# Side-chain changes in a minibinder against photosystem II extrinsic protein V

The starting design was a 77-residue helical minibinder, modelled against photosystem II extrinsic protein V from Synechocystis sp.

Target sequence: VELTESTRTIPLDEAGGTTTLTARQFTNGQKIFVDTCTQCHLQGKTKTNNNVSLGLADLAGAEPRRDNVLALVEFLKNPKSYDGEDDYSELHPNISRPDIYPEMRNYTEDDIFDVAGYTLIAPKLDERWGGTIYF

Starting binder sequence: QTLRELLSGMSAEEALDALEKFAKENGNDELLEFVEDLKENFDYYFSPDVQIFSDVELFLLIAEEFGIEDEFRKYLQ

Backbone model:
């Protein structure tokens, strides 16, 4: 699959805004994803919870929706349960709790933006992205 | 030959080595820094387990963003 401007253009927010990742942003996002996220999310799956993947449908089903960059950034700052009802700051890695998640302590908001963008681009490039690890 | 055709005949390591030399010869510090990161962290980008794009597509994107498509194509020939 081609890595075009169209492919790298993803929703920024719920208001119809978009953003396009540069090569540097895309590769930075990929490196962060591989380094920190794949222990649970290899190929956009969720090892610890097969019912909530990083596939676009699962992201869209979250409350609030997570199928845009700013929502994913907010999640990685202040994670909530899928239905939005419960605080997950002690249950999911985030940049607000480096005391619990030292692997996250050196990531800036720009880093989190890049990995959020990567996460939304990946399903456009890789048909294996997301879904369950169910046998 | 197009840049795509030339890159398609190269491994990712070969393309990165060529880009590194090209950047050094042209004094392109931004390209060099980017290529050095890709080489130092090669497995994060090009390992089959994590790679979601072909090598050629990334290198074409880099050439486009740095505006070096023609110059790098000639360099490889």
């Amino acid at each position: 699959v081609e890595l075009t401007e169209s492919t790298r253009t993803i929703p920024l927010d719920e208001a119809g805004g978009t953003t396009t990742l540069t090569a540097r942003q895309f590769t930075n996002g990929q490196k962060i994803f591989v380094d920190t996220c794949t222990q649970c999310h290899l190929q956009g799956k969720t090892k610890t919870n097969n019912n909530v993947s990083l596939g676009l449908a699962d992201l869209a089903g979250a409350e609030p929706r997570r199928d845009n960059v700013l929502a994913l950034v907010e999640f990685l700052k202040n994670p909530k349960s899928y239905d939005g009802e419960d605080d997950y700051s002690e249950l999911h890695p985030n940049i607000s709790r480096p005391d619990i998640y030292p692997e996250m302590r050196n990531y800036t908001e720009d880093d989190i933006f890049d990995v959020a963008g990567y996460t939304l681009i990946a399903p456009k490039l890789d048909e294996r992205w997301g879904g369950t690890i169910y046998f | 030959q197009t840049l795509r055709e030339l890159l398609s005949g190269m491994s990712a390591e070969e393309a990165l080595d060529a880009l590194e030399k090209f950047a050094k010869e042209n004094g392109n510090d931004e390209l060099l820094e980017f290529v050095e990161d890709l080489k130092e962290n090669f497995d994060y980008y090009f390992s089959p387990d994590v790679q979601i794009f072909s090598d050629v597509e990334l290198f074409l994107l880099i050439a486009e963003e740095f505006g070096i498509e023609d110059e790098f194509r000639k360099y490889l020939q």

The binder met the target with helix 3, helix 4 and the loop between them. Helix 3 lay along the helical stretch of the target from A23 to D35. In the loop, binder I52 nestled among target F26, Y118, A122, L125 and D126, while helix 4 reached target E2, L3, R8 and A23. All structures and outcomes here were computed rather than measured, with each effect resting on how a structure prediction model scored the interface.

Each trial mutated the template, meaning the best design up to that point.

## Trial 1: E65D

E65D, in binder helix 4, scored below the starting design and was not kept. The glutamate had formed a salt bridge with target R8. Aspartate preserved the contacts with target T22 and A23, including a hydrogen bond to the A23 backbone, but lost the bridge. It carries the same charge on a side chain one carbon shorter, so insufficient reach is a plausible cause.

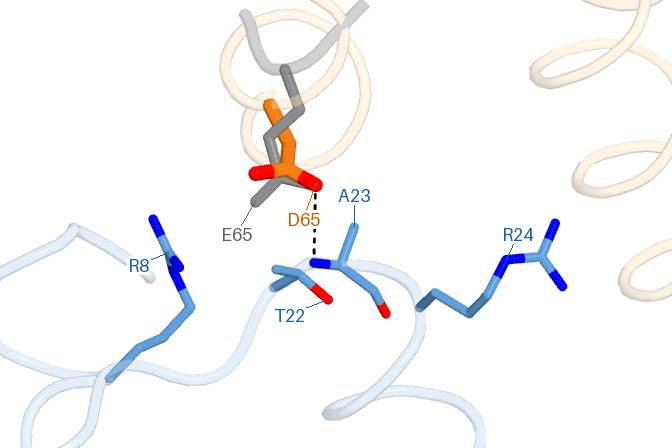
E65D beside target R8, T22, A23 and R24, with the old side chain in gray, the new one in orange and target residues in blue. In every panel, a dashed line is a polar contact in that particular model; the discussion ignores those that don't recur across predictions.

## Trial 2: E57R

Predicted affinity fell sharply with E57R in helix 4, and the template stayed as it was. The glutamate had sat near the like charge of target E2, so a positive residue might have seemed a natural fit. Arginine touched target V1, E2 and L3 and hydrogen-bonded to the V1 backbone, yet formed no salt bridge. Meanwhile, the backbones of binder Y44 and Y45 lost their hydrogen bonds to target Q30, suggesting that accommodating the long side chain disturbed helix 3.

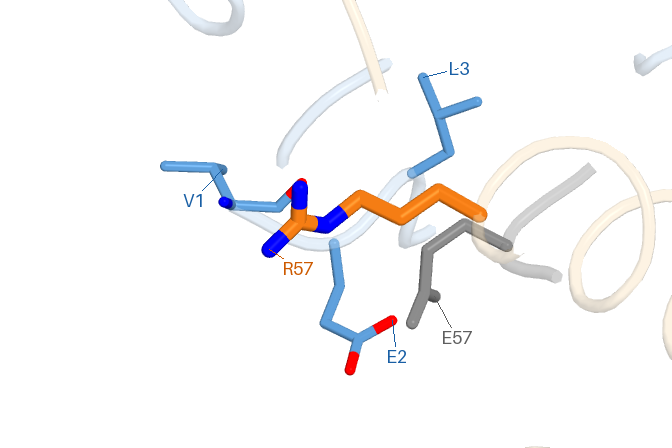
E57R with target V1, E2 and L3.

## Trial 3: F34Y

The calculation favored F34Y in helix 3, and this variant became the template. Phenylalanine had rested against target A23, R24 and T27. Tyrosine stayed against R24 and made hydrogen bonds to T27 and the A23 backbone, so its hydroxyl probably suited this partly polar patch. Nearby, binder E65 switched its salt bridge from target R8 to R24, and binder F66 also came into contact with R24.

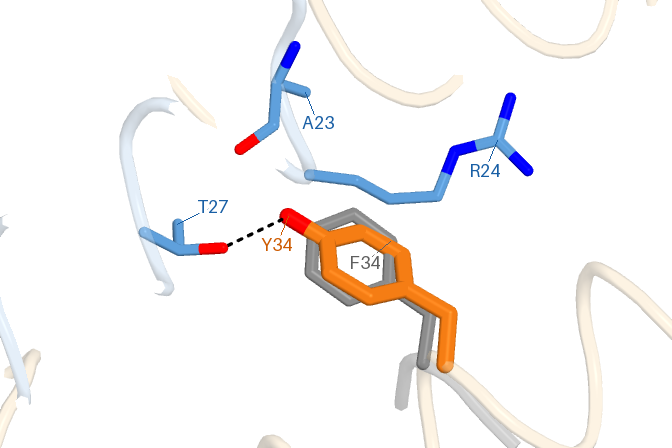
F34Y among target A23, R24 and T27.

## Trial 4: R4Y

R4Y, in helix 1, scored about level with the template and was not adopted. Neither arginine nor tyrosine held a consistent contact with the target in this comparison, which fits the lack of effect.

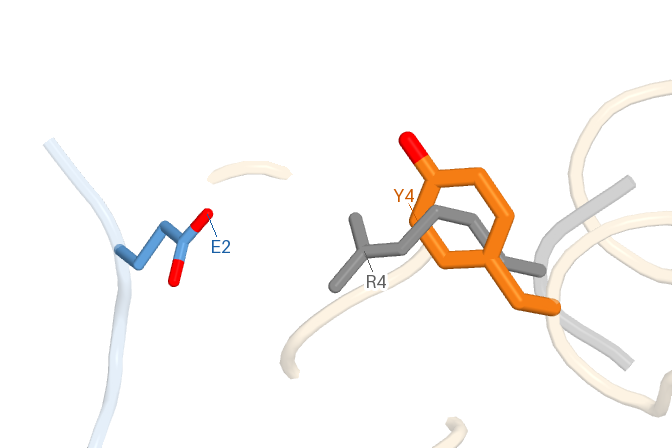
R4Y shown with target E2.

## Trial 5: R4H

With R4H, predicted affinity was essentially unchanged, and arginine stayed. Histidine likewise found no lasting partner on the target. Position 4 appeared to contribute little in this template.

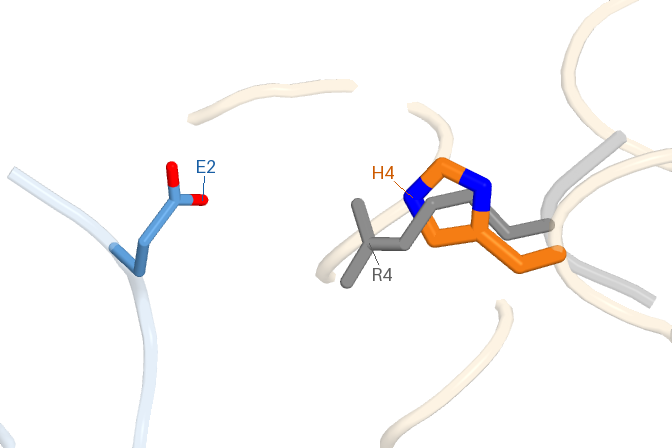
R4H shown with target E2.

## Trial 6: Y45D

Y45D in helix 3 was predicted to destabilize the complex and was dropped. The tyrosine had lain against target T27 and K31, whereas aspartate retained only the backbone hydrogen bond to target Q30. Neighboring binder Y44 also lost its hydrogen bonds to target Q30 and D35. A ring can cover the nonpolar parts of threonine and lysine, and that seems to have mattered more than offering K31 an opposite charge.

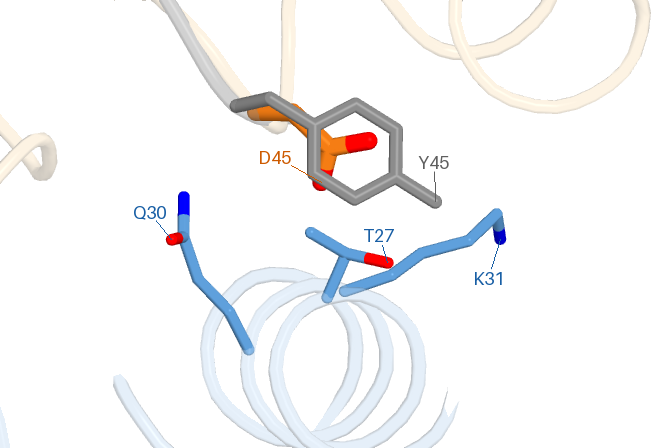
Y45D beside target T27, Q30 and K31.

## Trial 7: E65N

E65N was disfavored by the calculation, leaving the template unchanged. Neutral asparagine gave up the glutamate's salt bridge with target R24 and its hydrogen bond to the A23 backbone, although its own backbone bonded to R24. The binder also shifted on the target, and its Y34 lost the hydrogen bonds gained in trial 3. The cost may therefore reflect both the missing charge and the altered seating.

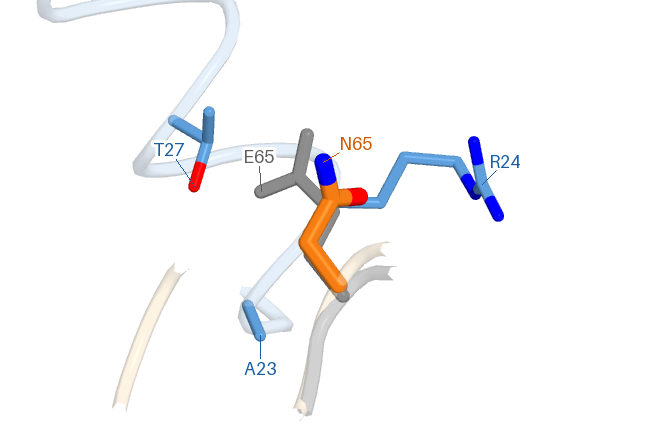
E65N with target A23, R24 and T27, the old binder superimposed on the new pose.

## Trial 8: Y44K+S54D+E65D

Y44K+S54D+E65D scored slightly above the template, and all three mutations were carried forward. In helix 3, lysine replaced the tyrosine's hydrogen bond to target D35 with a salt bridge, keeping contact with V34 but not K31. Loop position 54 had no regular target contact before or after. At position 65, aspartate kept the hydrogen bond to the target A23 backbone and lost the salt bridge to R24.

The new charge pair is an attractive explanation, especially as E65D alone had been disfavored in the starting design. However, the template had changed since then, and no variant isolated Y44K or S54D, so the small gain belongs to the combination.

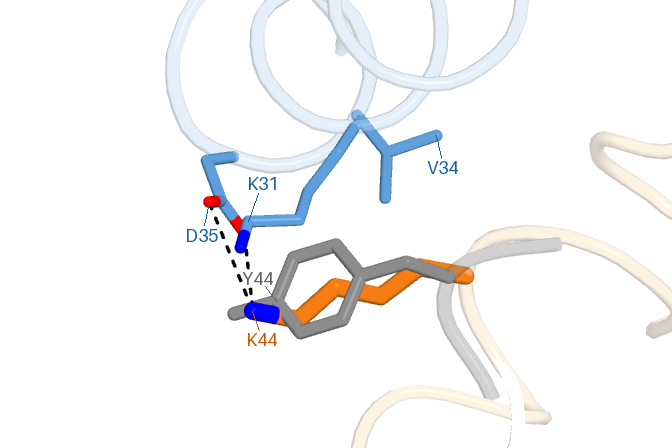
Y44K alongside target K31, V34 and D35.

## Trial 9: Y34L+F53Y+E57S

The calculation was indifferent to Y34L+F53Y+E57S, and the set was not kept. Leucine at 34 touched only target R24, giving up the hydrogen bonds to A23 and T27. In the loop, tyrosine at 53 kept the contacts with target L3 and F26, reached L125 and hydrogen-bonded to Q30. Serine at 57 removed a negative charge near target E2 while preserving a hydrogen bond to the L3 backbone. Gains and losses may have cancelled, though this trial alone could not separate them.

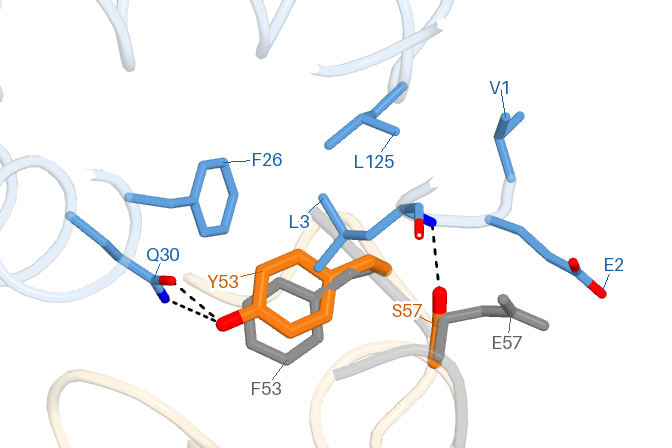
F53Y and E57S with target V1, E2, L3, F26, Q30 and L125.

## Trial 10: Q51Y

The loop mutation Q51Y scored far below the template and was discarded. The glutamine's backbone had hydrogen-bonded to target R128, while tyrosine made no persistent contact. Salt bridges from binder E30 to target R24 and from binder D37 to target K31 also disappeared, as did the bond from the binder K44 backbone to target Q30. The bulky ring may have changed how the loop and helix 3 sat, since the local contacts hardly explain so large a drop.

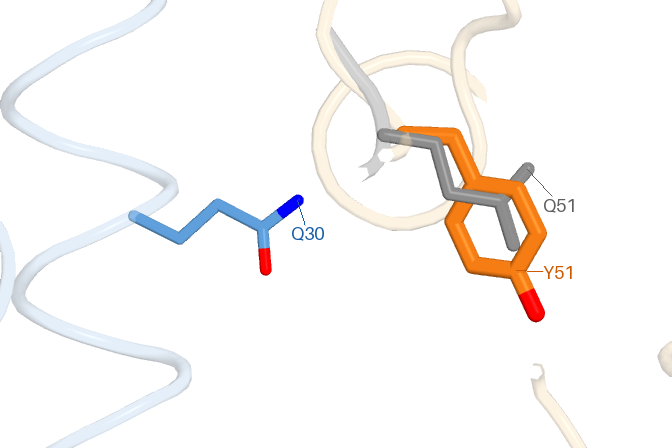
Q51Y shown with target Q30.

## Trial 11: Y34S

Y34S was strongly disfavored, so tyrosine remained. Serine lost all of the tyrosine's interactions with target A23, R24 and T27. Further along helix 3, binder L38 parted from target T27 and binder N41 from target K31. A hydroxyl alone was apparently insufficient without a ring to fill the space and carry it to the target.

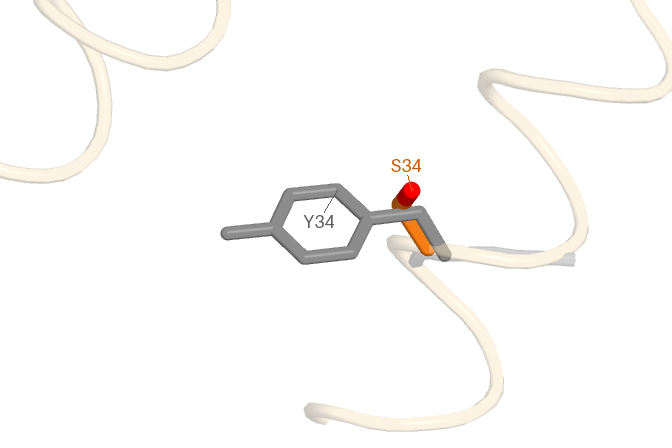
Y34S with the old binder superimposed on the new pose and no target residue near enough to be drawn.

## Trial 12: E57S

Predicted affinity rose slightly with E57S alone, which joined the template. Like the glutamate, serine touched target E2 and L3 and hydrogen-bonded to the L3 backbone, but it brought no negative charge. Binder D54 gained a backbone-to-backbone hydrogen bond with target V1, and the binder V50 backbone bonded to target Q30.

Relief of repulsion probably helped, though D54 now placed its own charge near target E2. Set beside E57R, the result suggests that a small neutral residue suited this site better than a long one of reversed charge.

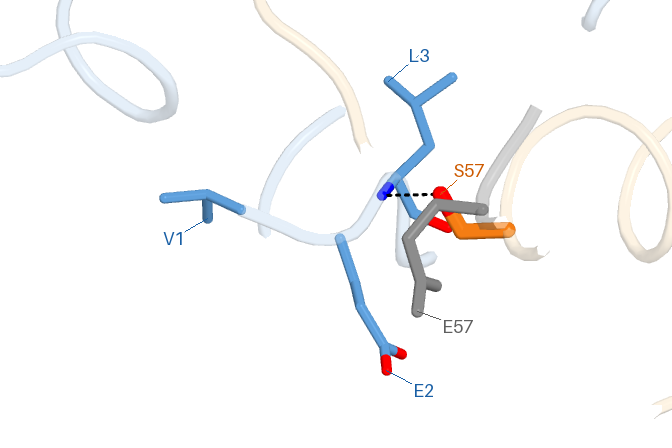
E57S next to target V1, E2 and L3.

## Trial 13: F53Y

On its own, F53Y left predicted affinity about where it was, and phenylalanine was retained. Tyrosine again added contact with target L125 and a hydrogen bond to Q30. However, binder V50 lost its backbone bond to that same glutamine, and binder I52 lost contact with target F26. The new interactions may simply have replaced existing ones.

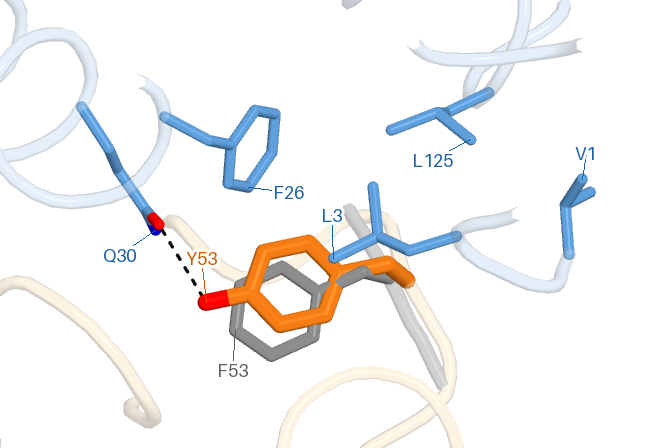
F53Y among target V1, L3, F26, Q30 and L125.

## Trial 14: K44I+Y45Q+Q51N

Together, K44I+Y45Q+Q51N were predicted to destabilize the complex, and none was kept. Isoleucine at 44 touched target K31 and V34 but could not replace the salt bridge to D35. Glutamine at 45 hydrogen-bonded to the target T27 backbone but lost the ring's contact with K31. Both positions lost their backbone bonds to target Q30, which residue 51 only grazed before and after. The helix 3 changes look the likelier cause, although the mutations were not tested separately.

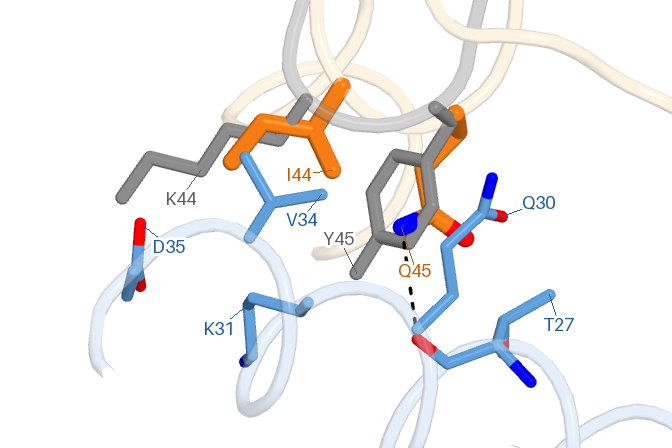
K44I and Y45Q along target T27, Q30, K31, V34 and D35.

## Trial 15: D54Y

Predicted affinity fell with D54Y, so the loop kept its aspartate. That residue had lain beside target E2, its backbone bonded to that of V1. Tyrosine instead contacted target F26 and hydrogen-bonded to Q30, while binder Y45 and V50 lost their backbone bonds to Q30. Losing the V1 bond and competing for Q30 may have outweighed any benefit from removing the like charge near E2.

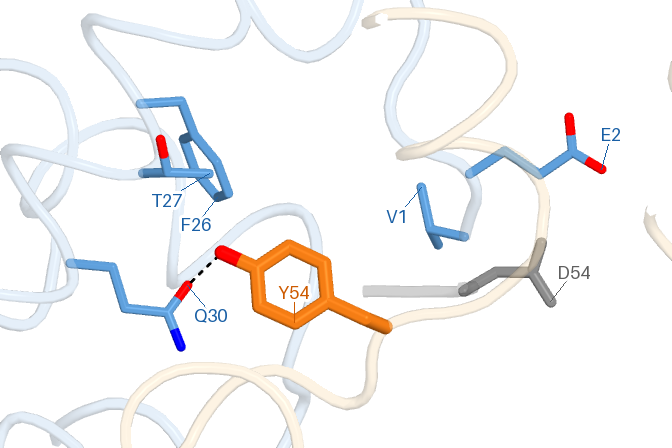
D54Y with target V1, E2, F26, T27 and Q30.

## Trial 16: F66Q

F66Q in helix 4 scored much the same as the template and was not taken up. Phenylalanine had leaned against target R24, whereas glutamine had no stable contact. R24 also exchanged its salt bridge with binder E30 for one with binder E33. The ring's contact with this flexible arginine appeared dispensable.

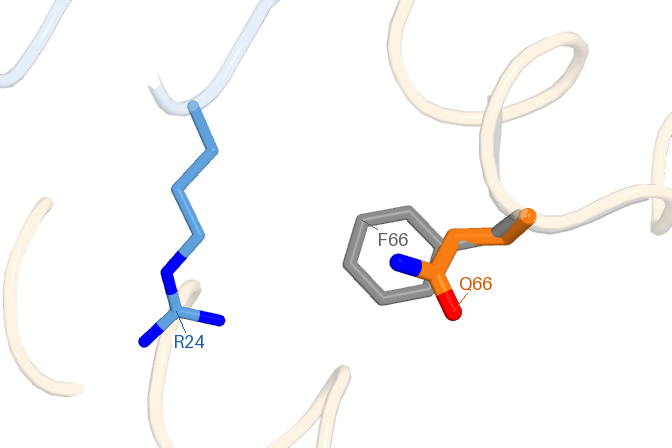
F66Q shown with target R24.

## Trial 17: E30Q+Y45T+S57W

The calculation disfavored E30Q+Y45T+S57W, and the template stood. In helix 3, glutamine at 30 traded a salt bridge with target R24 for a backbone hydrogen bond. Threonine at 45 only brushed target T27 and Q30, and adjacent binder K44 lost its hold on Q30 and V34. Tryptophan at 57 spread over target E2, L3 and T4 but lacked serine's bond to the L3 backbone. Any of these could have contributed, though the result echoed earlier losses on removing the ring at 45 or enlarging residue 57.

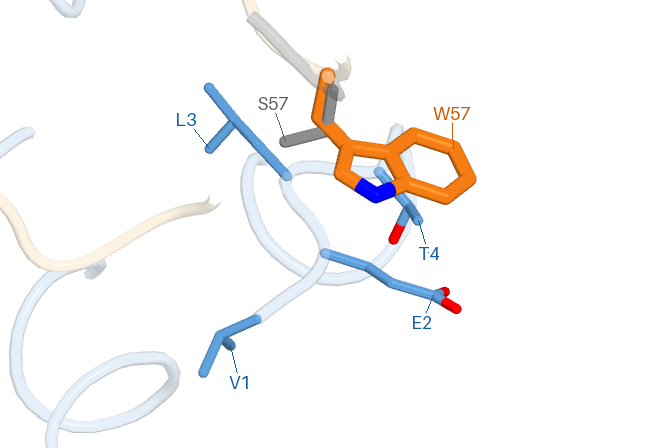
S57W beside target V1, E2, L3 and T4.

## Trial 18: V50E

V50E made no appreciable difference to predicted affinity and was left out. Valine had touched target V34 and bonded through its backbone to Q30, while glutamate contacted target L42 instead. This loop position seemed able to exchange partners at little cost.

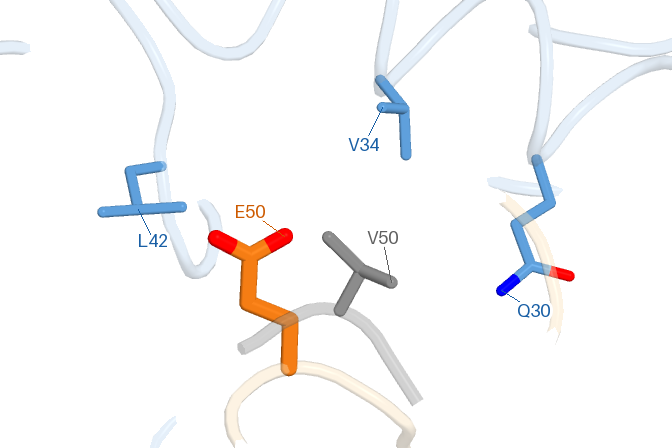
V50E with target Q30, V34 and L42.

## The final design: F34Y+Y44K+S54D+E57S+E65D

The best design overall was the template established in trial 12. It scored far above the starting design, and its interface was predicted with confidence.

Final binder sequence: QTLRELLSGMSAEEALDALEKFAKENGNDELLEYVEDLKENFDKYFSPDVQIFDDVSLFLLIAEDFGIEDEFRKYLQ

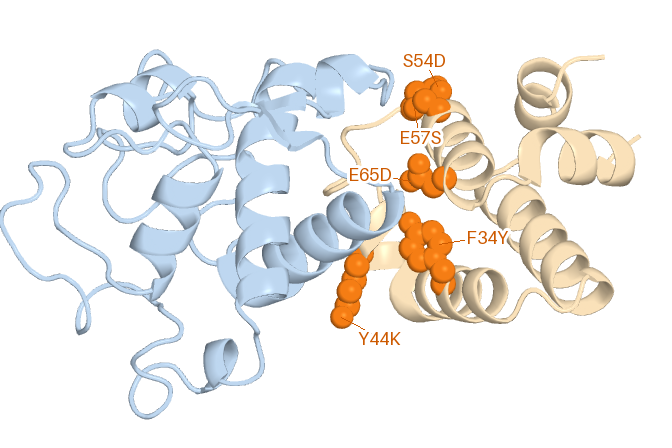
The whole final complex, with the target in pale blue, the binder in pale orange and the side chains that differ from the start as orange spheres.

## What this target wants from a binder

The predictions favored aromatic side chains on binder helix 3, laid against the target helix. Tyrosine at 34 was the clearest preference, combining bulk with hydrogen bonds to target T27 and the A23 backbone. Phenylalanine scored lower and serine far lower, while leucine was tolerated in the one combination tried. Every variant that replaced binder Y45 was disfavored. Lysine at 44 paired with target D35, but its support, like that for aspartate at 65, came only from combined mutations.

Near the target's N-terminus, the calculation preferred a small polar residue at 57 that could bond to the L3 backbone, and aspartate over tyrosine at 54. Position 53 accepted either phenylalanine or tyrosine against target F26. Binder I52, L38, L58 and L61 supplied nonpolar contacts in both the first and final designs, but were never varied. Positions 4, 50 and 66 tolerated the substitutions tried.

The predictions argued against bulky residues at 57, tyrosine at 51 or 54, and asparagine in place of an acid at 65. Several disfavored variants also lost hydrogen bonds between the binder's helix 3 backbone and target Q30, so those appear worth preserving whenever a new contact is added.